# Side-chain edits in a minibinder against an MmcQ-like protein

The starting design is a helical minibinder of 94 residues that lays its third helix across an MmcQ-like protein from Sphingobacteriaceae.

Target sequence: MQDKTILALTFVRNVVLSLPGVTEQLCFETPAFYVNKHIFARLKEDEENIVVHTLEREKWMLKDPETFFITAHYLNYKYMLVNLDRVEPNDLKELLLTAWKNRAPKKFWKELPDQES

Starting design: NLLREARKSLKRFKKAIRAQQKARRLAKKNPTPRNKRKLRKYFRKAVRARARLQYYLSLLERAGGKLDEEEEEELEEYILFYIVMQEKQEEAEQ

Folding the sequences together gives this model.
């Protein structure tokens, strides 16, 4: 695993592992993040992109299609690819928190500490 | 009823995906011709299970029905597993 990917993955872990119900395990050969038993983010095997669950894919892809994109395999599904070299940390944090919220049982929302932007 | 058939199809799809994942791990650990044949068998089973599931989901949606929230979350997870399965198959064919 490249040093830049290790740094990006460390940032991802810092954002999500403190959230209620989050665990990390391998999905095939790469790290994936689950809330309860539901995956919401996964490092792609290329180690350059992260796959994130999103309901707002068109918004992100319009903002920056070189950073936020899909391939044909994702066309009909609620996932988006995010280039880790290009993505702004605050955007990635927003995506990860939103993905957790969308996949988490609502009871876990009460356990989320208030956080400032 | 359409909801019952969609739920059965979801259960079969999840089972097929888990079996394919197990066969892939086995073939990676021990790449014998037998294990490669099993991986191909379970790949085809997962493809057929996905097709059947999509058929019943489309009928359910047209009738105004849907799976419950937990079932929708499971579906989205297993669709991601299916996508990864297809990506790996395409890489192996190149």
């Amino acid at each position: 695993m490249q040093d830049k990917t290790i740094l990006a993955l460390t940032f991802v872990r810092n954002v999500v592992l403190s959230l209620p119900g989050v665990t990390e395990q391998l999905c095939f050969e790469t790290p994936a993040f689950y809330v309860n038993k539901h995956i919401f983010a996964r490092l792609k095997e290329d180690e350059e992109n992260i796959v994130v669950h999103t309901l707002e894919r068109e918004k992100w892809m319009l903002k920056d299609p070189e950073t936020f994109f899909i391939t044909a395999h994702y066309l009909n599904y609620k996932y988006m690819l995010v280039n880790l070299d290009r993505v702004e940390p605050n955007d990635l944090k927003e995506l990860l928190l939103t993905a957790w919220k969308n996949r988490a049982p609502k009871k876990f929302w009460k356990e989320l500490p208030d956080q400032e932007s | 009823n359409l909801l019952r058939e969609a739920r059965k199809s979801l259960k079969r799809f999840k089972k097929a995906i888990r079996a394919q994942q197990k066969a892939r791990r086995l073939a990676k650990k021990n790449p014998t011709p037998r294990n490669k044949r099993k991986l191909r068998k379970y790949f085809r089973k997962a493809v057929r299970a996905r097709a059947r599931l999509q058929y019943y989901l489309s009928l359910l949606e047209r009738a105004g029905g849907k799976l419950d929230e937990e079932e929708e979350e499971e579906l989205e997870e297993y669709i991601l597993f299916y996508i990864v399965m297809q990506e790996k198959q395409e890489e192996a064919e190149q």

In the middle of helix 3, the binder's Ile79, Leu80, Phe81, Ile83 and Val84 cover a largely nonpolar target surface that includes Phe28, Ile39, Tyr74, Tyr77 and Tyr79. Glutamates flank this stretch. On one side, binder Glu73 and Glu76 face target His38, His53, Lys78 and Arg103; on the other, binder Glu87 and Glu90 meet target His73. Helix 1 adds contacts with the target loop carrying Phe28 and Glu29.

All structures and binding effects described here are predicted, and none is measured. Each step edits the best design so far, initially the starting design.

## Step 1: V84I

The V84I variant is predicted to bind about as well as the starting design. Binder Val84, in helix 3, rests against target Phe28. Isoleucine keeps that contact and, being one carbon larger, also reaches target Arg42. There seems to be room for the extra bulk but little reward, so valine stays.

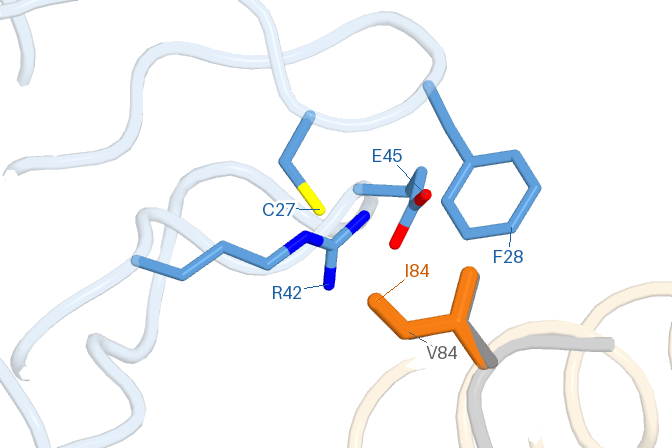
V84I near target Cys27, Phe28, Arg42 and Glu45, with the old side chain in gray, the new one in orange and target residues in blue. Dashes in these pictures mark polar contacts in a single prediction; the text follows the consensus of the predictions, so the two can differ.

## Step 2: E76Y and E87S

The binder with E76Y and E87S is predicted to underperform the starting design. Binder Glu76 forms salt bridges with target Lys78 and Arg103, while binder Glu87 hydrogen-bonds to target Tyr74. Tyrosine trades charge for bulk, and serine may be too short to reach its partner. The variant cannot be placed reliably, and neither edit can be blamed alone.

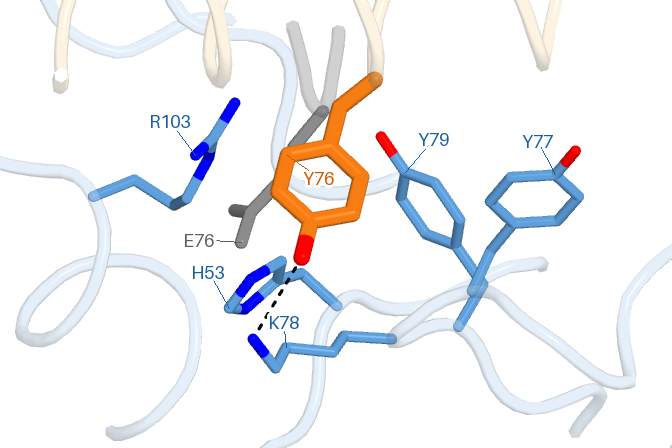
E76Y among target His53, Lys78, Tyr79 and Arg103.

## Step 3: E76N

Modeling suggests that, upon E76N, the binder retains its affinity. Asparagine gives up the salt bridges to target Lys78 and Arg103 and the hydrogen bond to His53. It keeps a backbone hydrogen bond with target Tyr79 and adds packing and hydrogen bonding there. A negative charge thus appears dispensable when a compact polar residue can find other contacts. Without a gain, the edit is not kept.

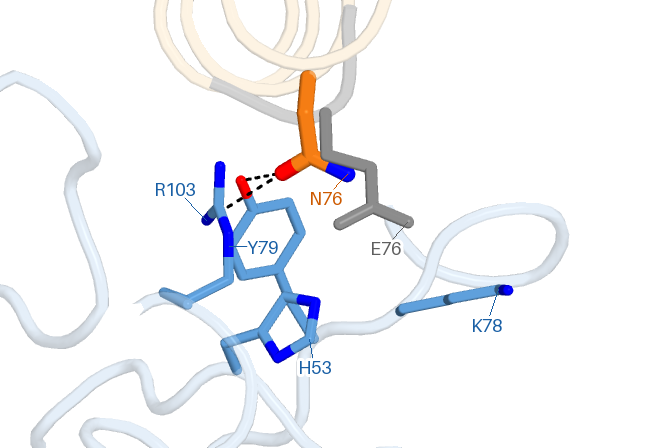
E76N with target His53, Lys78, Tyr79 and Arg103.

## Step 4: E87H

With E87H, the modeled association with the target seems to deteriorate. Binder Glu87 lies close to target Glu45, so removing its charge might be expected to relieve repulsion. However, it also leans on target His73 and hydrogen-bonds to Tyr74. Histidine's placement is uncertain, but its shorter, stiffer side chain may fail to reproduce those interactions.

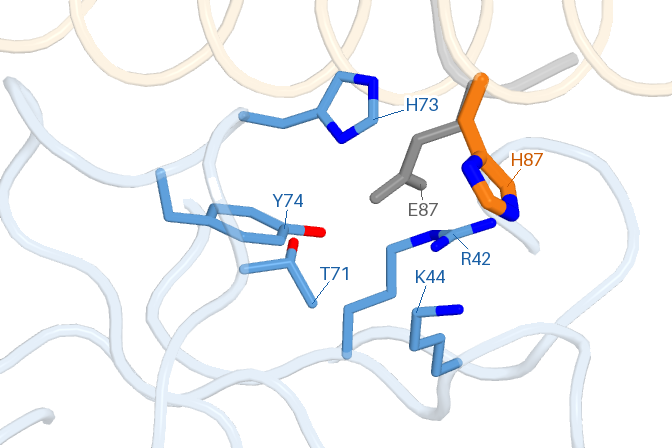
E87H near target Lys44, His73 and Tyr74.

## Step 5: E77W and I83L

The model suggests that E77W with I83L leaves affinity lower than before. Binder Glu77 lies against target Ile39, and binder Ile83 nestles among target His73, Tyr74 and Tyr77. Tryptophan may be too large for the first site, or leucine's different branching may fit the second poorly. No dependable structure emerges to distinguish these possibilities.

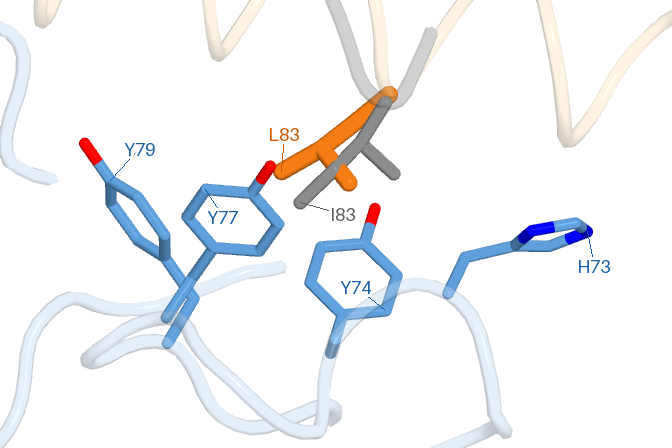
I83L among target His73, Tyr74, Tyr77 and Tyr79.

## Step 6: F81N and E87D

The variant with F81N and E87D is set against the starting design, and its predicted binding is inferior. Binder Phe81 covers target Cys27, a nonpolar contact that asparagine is ill suited to replace. Aspartate preserves the charge of binder Glu87 but shortens its reach toward target Tyr74. Either change could matter, and the new contacts are uncertain.

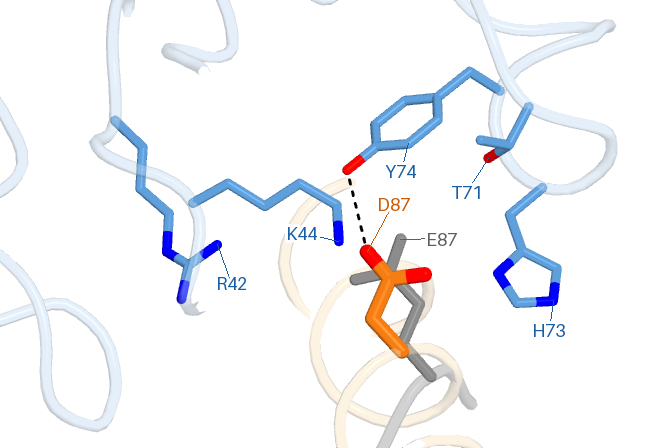
E87D beside target Lys44, His73 and Tyr74.

## Step 7: E87F

Compared with the starting design, the E87F variant is predicted to bind worse. Phenylalanine could in principle stack with target His73 or Tyr74, but the model settles on no clear arrangement. As with histidine, a ring does not substitute for binder Glu87, which suggests that this site prefers a flexible, charged hydrogen-bond acceptor.

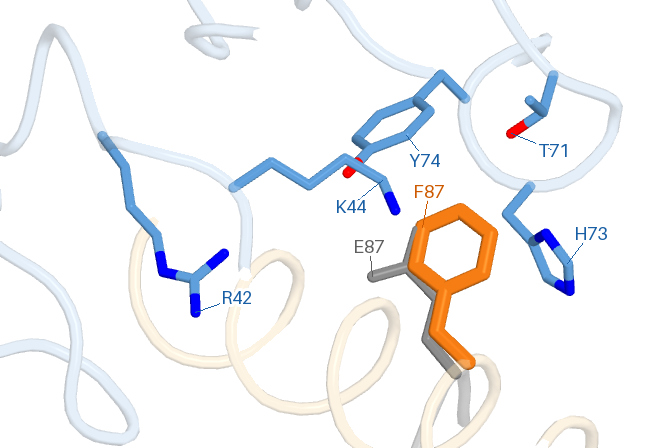
E87F with target Arg42, Lys44, His73 and Tyr74.

## Step 8: L80F

The binder with L80F matches the starting design in predicted binding. Binder Leu80 sits at the center of the interface, against target Ile39 and Tyr79. Phenylalanine keeps these neighbors and extends to target Cys27, Arg42 and Val51. Elsewhere, binder Glu87 gains a salt bridge to target Lys44, while binder Glu76 loses its backbone hydrogen bond with target Tyr79. The broader contact brings no net benefit, so leucine stays.

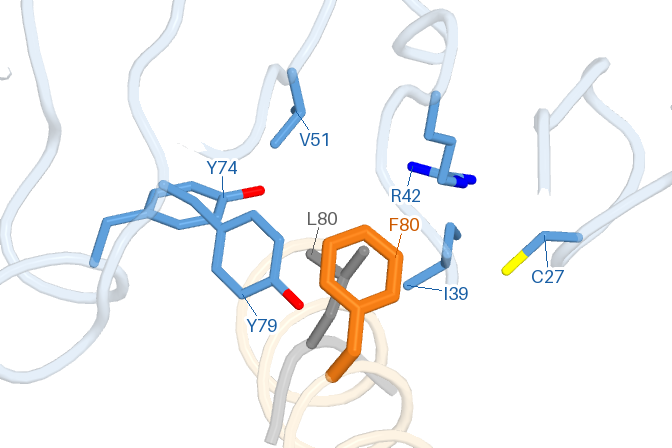
L80F surrounded by target Cys27, Ile39, Arg42, Val51 and Tyr79.

## Step 9: E73Y and L80K

Modeling suggests that, upon E73Y and L80K, the binder loses affinity. Binder Glu73 hydrogen-bonds to target His38, and tyrosine would put a large ring there. Lysine would bring a charge to the spot where binder Leu80 meets target Ile39 and Tyr79. Burying that charge is a plausible cost, but the edits are not separated and the variant's bound geometry is unreliable.

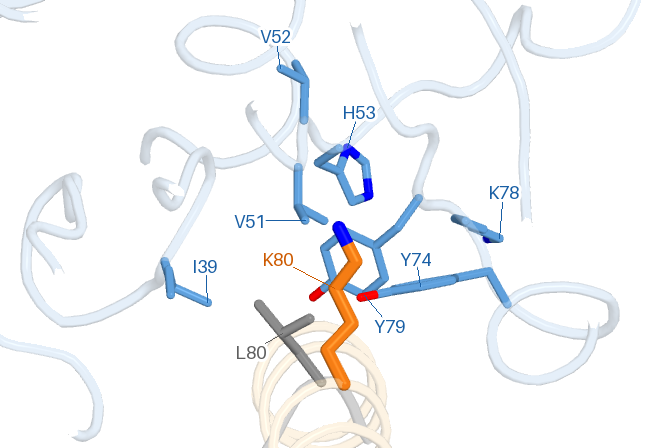
L80K, with the variant laid onto the earlier design's pose, near target Ile39, Val51, His53 and Tyr79.

## Step 10: E69R and E76D

With E69R and E76D, the computed association seems to hold. Binder position 69, early in helix 3, only grazes the target: at Lys106 as glutamate, and at Asn102 and Ala104 as arginine. That may be why reversing its charge is tolerated. Binder Asp76 keeps the salt bridge to target Arg103, lets go of His53 and Lys78, and settles against Tyr79 much as asparagine does. Neither edit is carried forward.

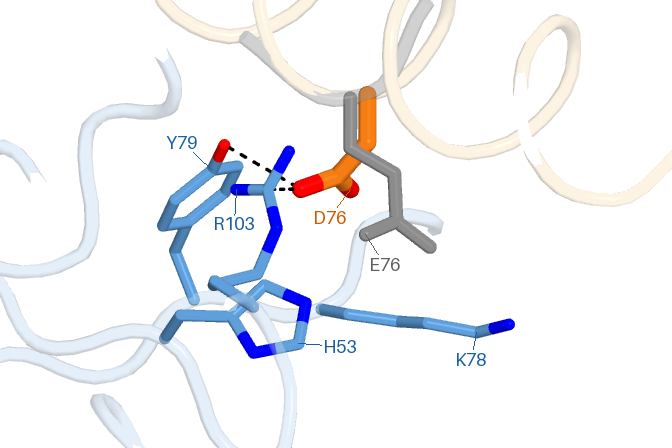
E76D near target His53, Lys78, Tyr79 and Arg103.

## Step 11: E76W and Q86Y

The model suggests that E76W with Q86Y lowers affinity. Binder Gln86 only brushes target His73, whereas binder Glu76 is closely engaged with target His53, Lys78 and Arg103. The new rings cannot be located with confidence. Together with step 2, this hints that position 76 accepts small polar residues more readily than aromatic ones, although each aromatic variant carries a second edit.

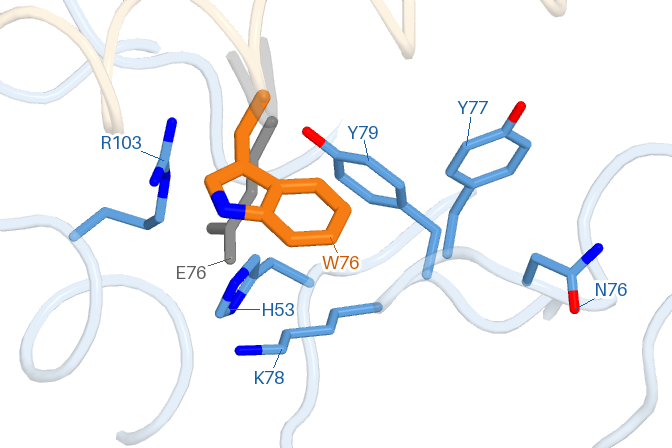
E76W among target His53, Tyr77, Lys78, Tyr79 and Arg103.

## Step 12: F81L and M85E

Set against the starting design, the variant with F81L and M85E is about equal in predicted binding. Binder Phe81 presses on target Cys27, whereas leucine merely skims Cys27 and Phe28. Binder Met85 has no lasting contact, and glutamate there just reaches target Phe28. Binder Glu87 also gains a salt bridge to target Lys44. The ring at position 81 seems inessential, but the edits are not kept.

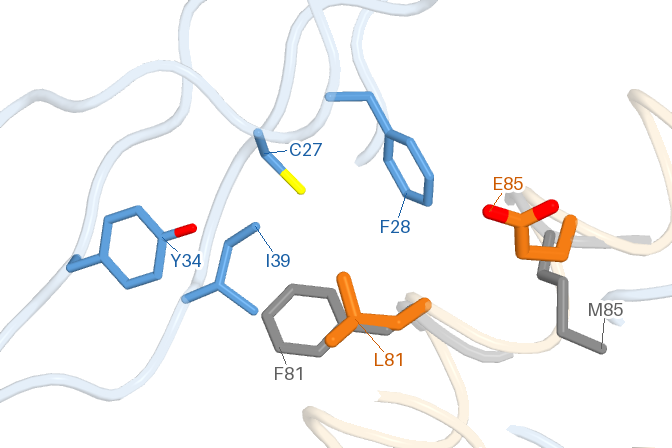
F81L and M85E with target Cys27, Phe28, Tyr34 and Ile39.

## Step 13: I83Q

The predicted binding of the I83Q variant is judged worse than that of the starting design. Binder Ile83 fits against the rings of target His73, Tyr74 and Tyr77. Glutamine replaces a branched hydrocarbon with an amide that needs water or other hydrogen-bond partners. Its position is unresolved, but the result suggests that this aromatic patch favors a nonpolar side chain.

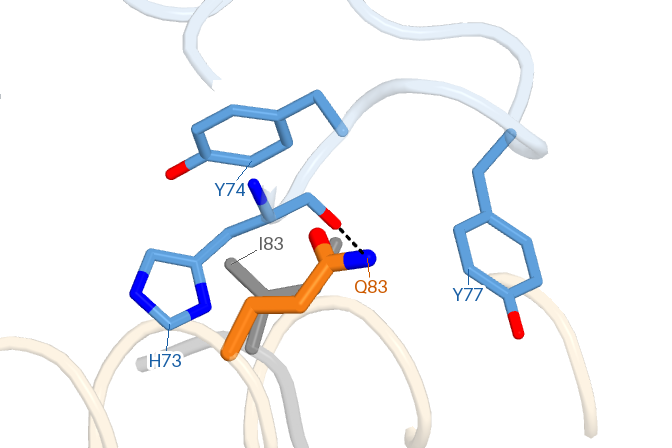
I83Q beside target His73, Tyr74 and Tyr77.

## Step 14: I79S

The binder with I79S is expected to match the starting design in affinity. Binder Ile79 contacts only target Tyr77, and serine still lies against that ring. Meanwhile, target Phe28 loses binder Arg24 as a neighbor and gains binder Phe81. Although just one helical turn from Ile83, position 79 appears much less dependent on a hydrophobic side chain. Isoleucine is retained.

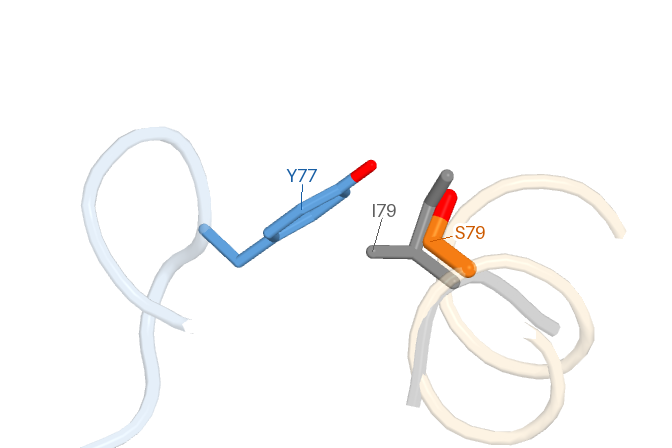
I79S next to target Tyr77.

## Step 15: K28G

Modeling suggests that, upon K28G, the binder keeps its affinity. Binder Lys28, in helix 1, forms a salt bridge with target Glu29, while glycine makes no stable contact. Salt bridges accessible to water often contribute little, which may explain the tolerance. The starting design remains the best design so far.

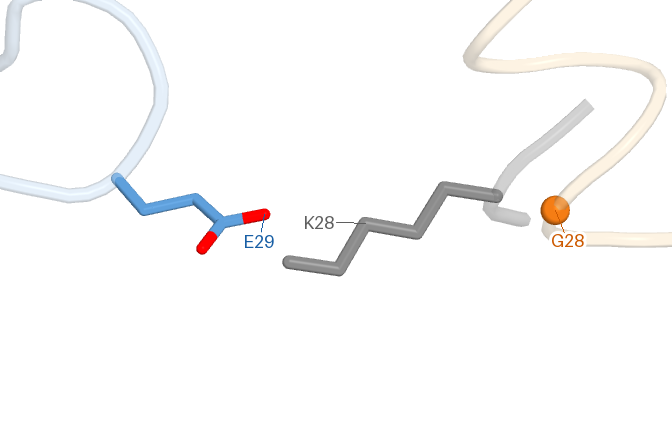
K28G opposite target Glu29.

## Step 16: E73A

With E73A, the predicted association improves greatly. Binder Glu73 hydrogen-bonds to target His38 and has a backbone hydrogen bond with Arg103. Alanine loses these bonds and simply rests against target Lys37 and His38, while binder Glu69 and Glu76 take over hydrogen bonding to that histidine. Some distant contacts also disappear, including the bond from binder Glu87 to target Tyr74.

The contacts alone do not explain so large a gain. Perhaps glutamate is costly to strip of water here, or alanine steadies a helix crowded with negative charges. The variant becomes the best design so far.

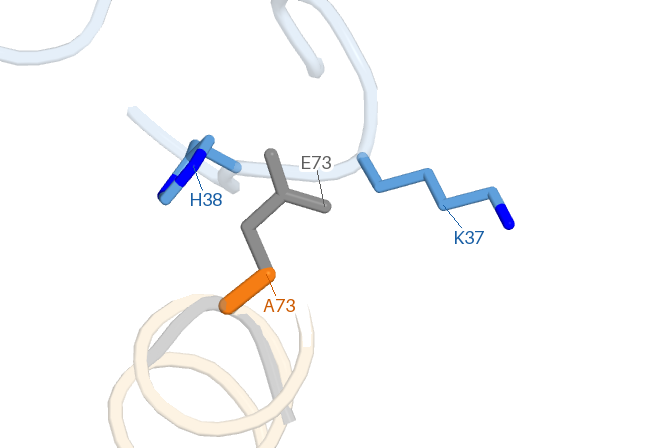
E73A, with the old binder laid onto the new pose, beside target Lys37 and His38.

## Step 17: A73L and E77D

The model suggests that A73L with E77D leaves affinity higher than that of the E73A design. Binder Leu73 lies against target His38 and Arg103 and restores the backbone hydrogen bond with the latter. In the E73A design, binder Glu77 engages target Tyr34. The shorter Asp77 instead hydrogen-bonds to target His38 and the backbone of Ile39, and forms a salt bridge with Arg103.

Nonpolar cover at position 73 and a well-placed carboxylate one turn away may complement each other, though neither edit can be credited alone. Both are carried forward in the best design so far.

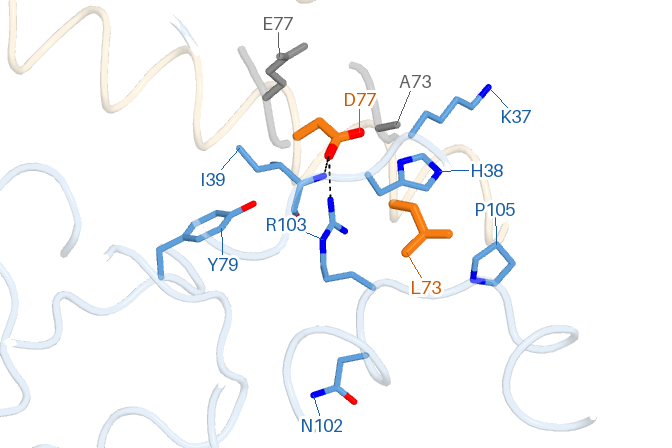
E77D and A73L among target Lys37, His38, Ile39 and Arg103.

## Step 18: E76N and E87Q

The variant with E76N and E87Q is set against the best design so far, and its predicted binding is inferior. Binder Glu76 now has only its backbone hydrogen bond with target Tyr79, which asparagine preserves. Binder Gln87 hydrogen-bonds to target His73 but loses glutamate's salt bridge to target Lys44 and hydrogen bond to Tyr74. E87Q is the likelier cause, since E76N alone is neutral in step 3, albeit in a different background. Neither edit is kept.

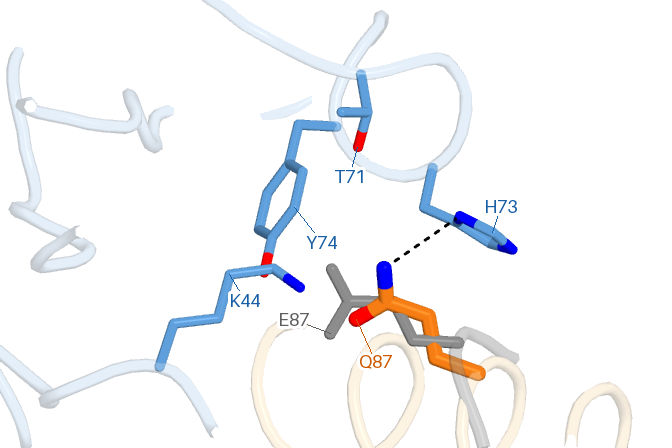
E87Q near target Lys44, Thr71, His73 and Tyr74.

## What the target wants from a binder

The best design overall comes from step 17. It differs from the starting design by E73L and E77D and is predicted to bind far better, with a confidently modeled interface.

Final design: NLLREARKSLKRFKKAIRAQQKARRLAKKNPTPRNKRKLRKYFRKAVRARARLQYYLSLLERAGGKLDEEEELELEDYILFYIVMQEKQEEAEQ

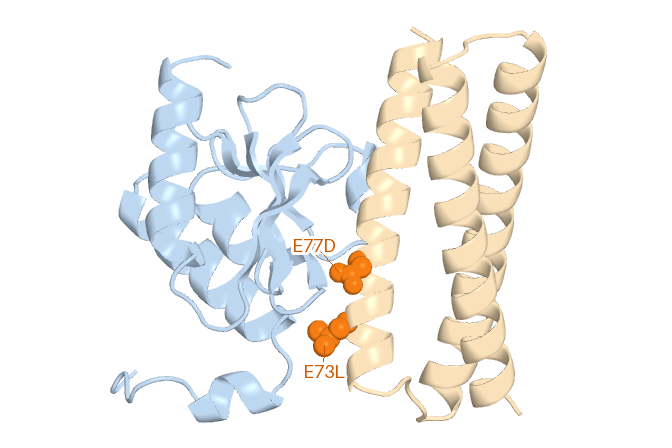
The whole final complex, with the target in pale blue, the binder in pale orange and the side chains that differ from the start as orange spheres.

The predictions favor a helix with a nonpolar center: binder Leu80 against target Ile39 and Tyr79, binder Ile83 among target His73, Tyr74 and Tyr77, and binder Val84 on target Phe28. Somewhat larger hydrophobic residues fit at positions 80 and 84 without benefit. Glutamine at 83 is disfavored, and a charge at 80 may be too.

On either side, the predictions favor precisely placed acids. Near target His38 and Arg103, alanine is much preferred to glutamate at binder position 73, and leucine there paired with Asp77 does better still. Near target Lys44 and Tyr74, binder position 87 is best left as glutamate, since every variant replacing it, alone or with another edit, fares worse.

Binder positions 28, 69, 79, 81 and 85 each tolerate at least one substitution, and position 76 accepts asparagine or aspartate. Large aromatic residues at 76 and 77 appear best avoided, although that evidence comes only from paired edits.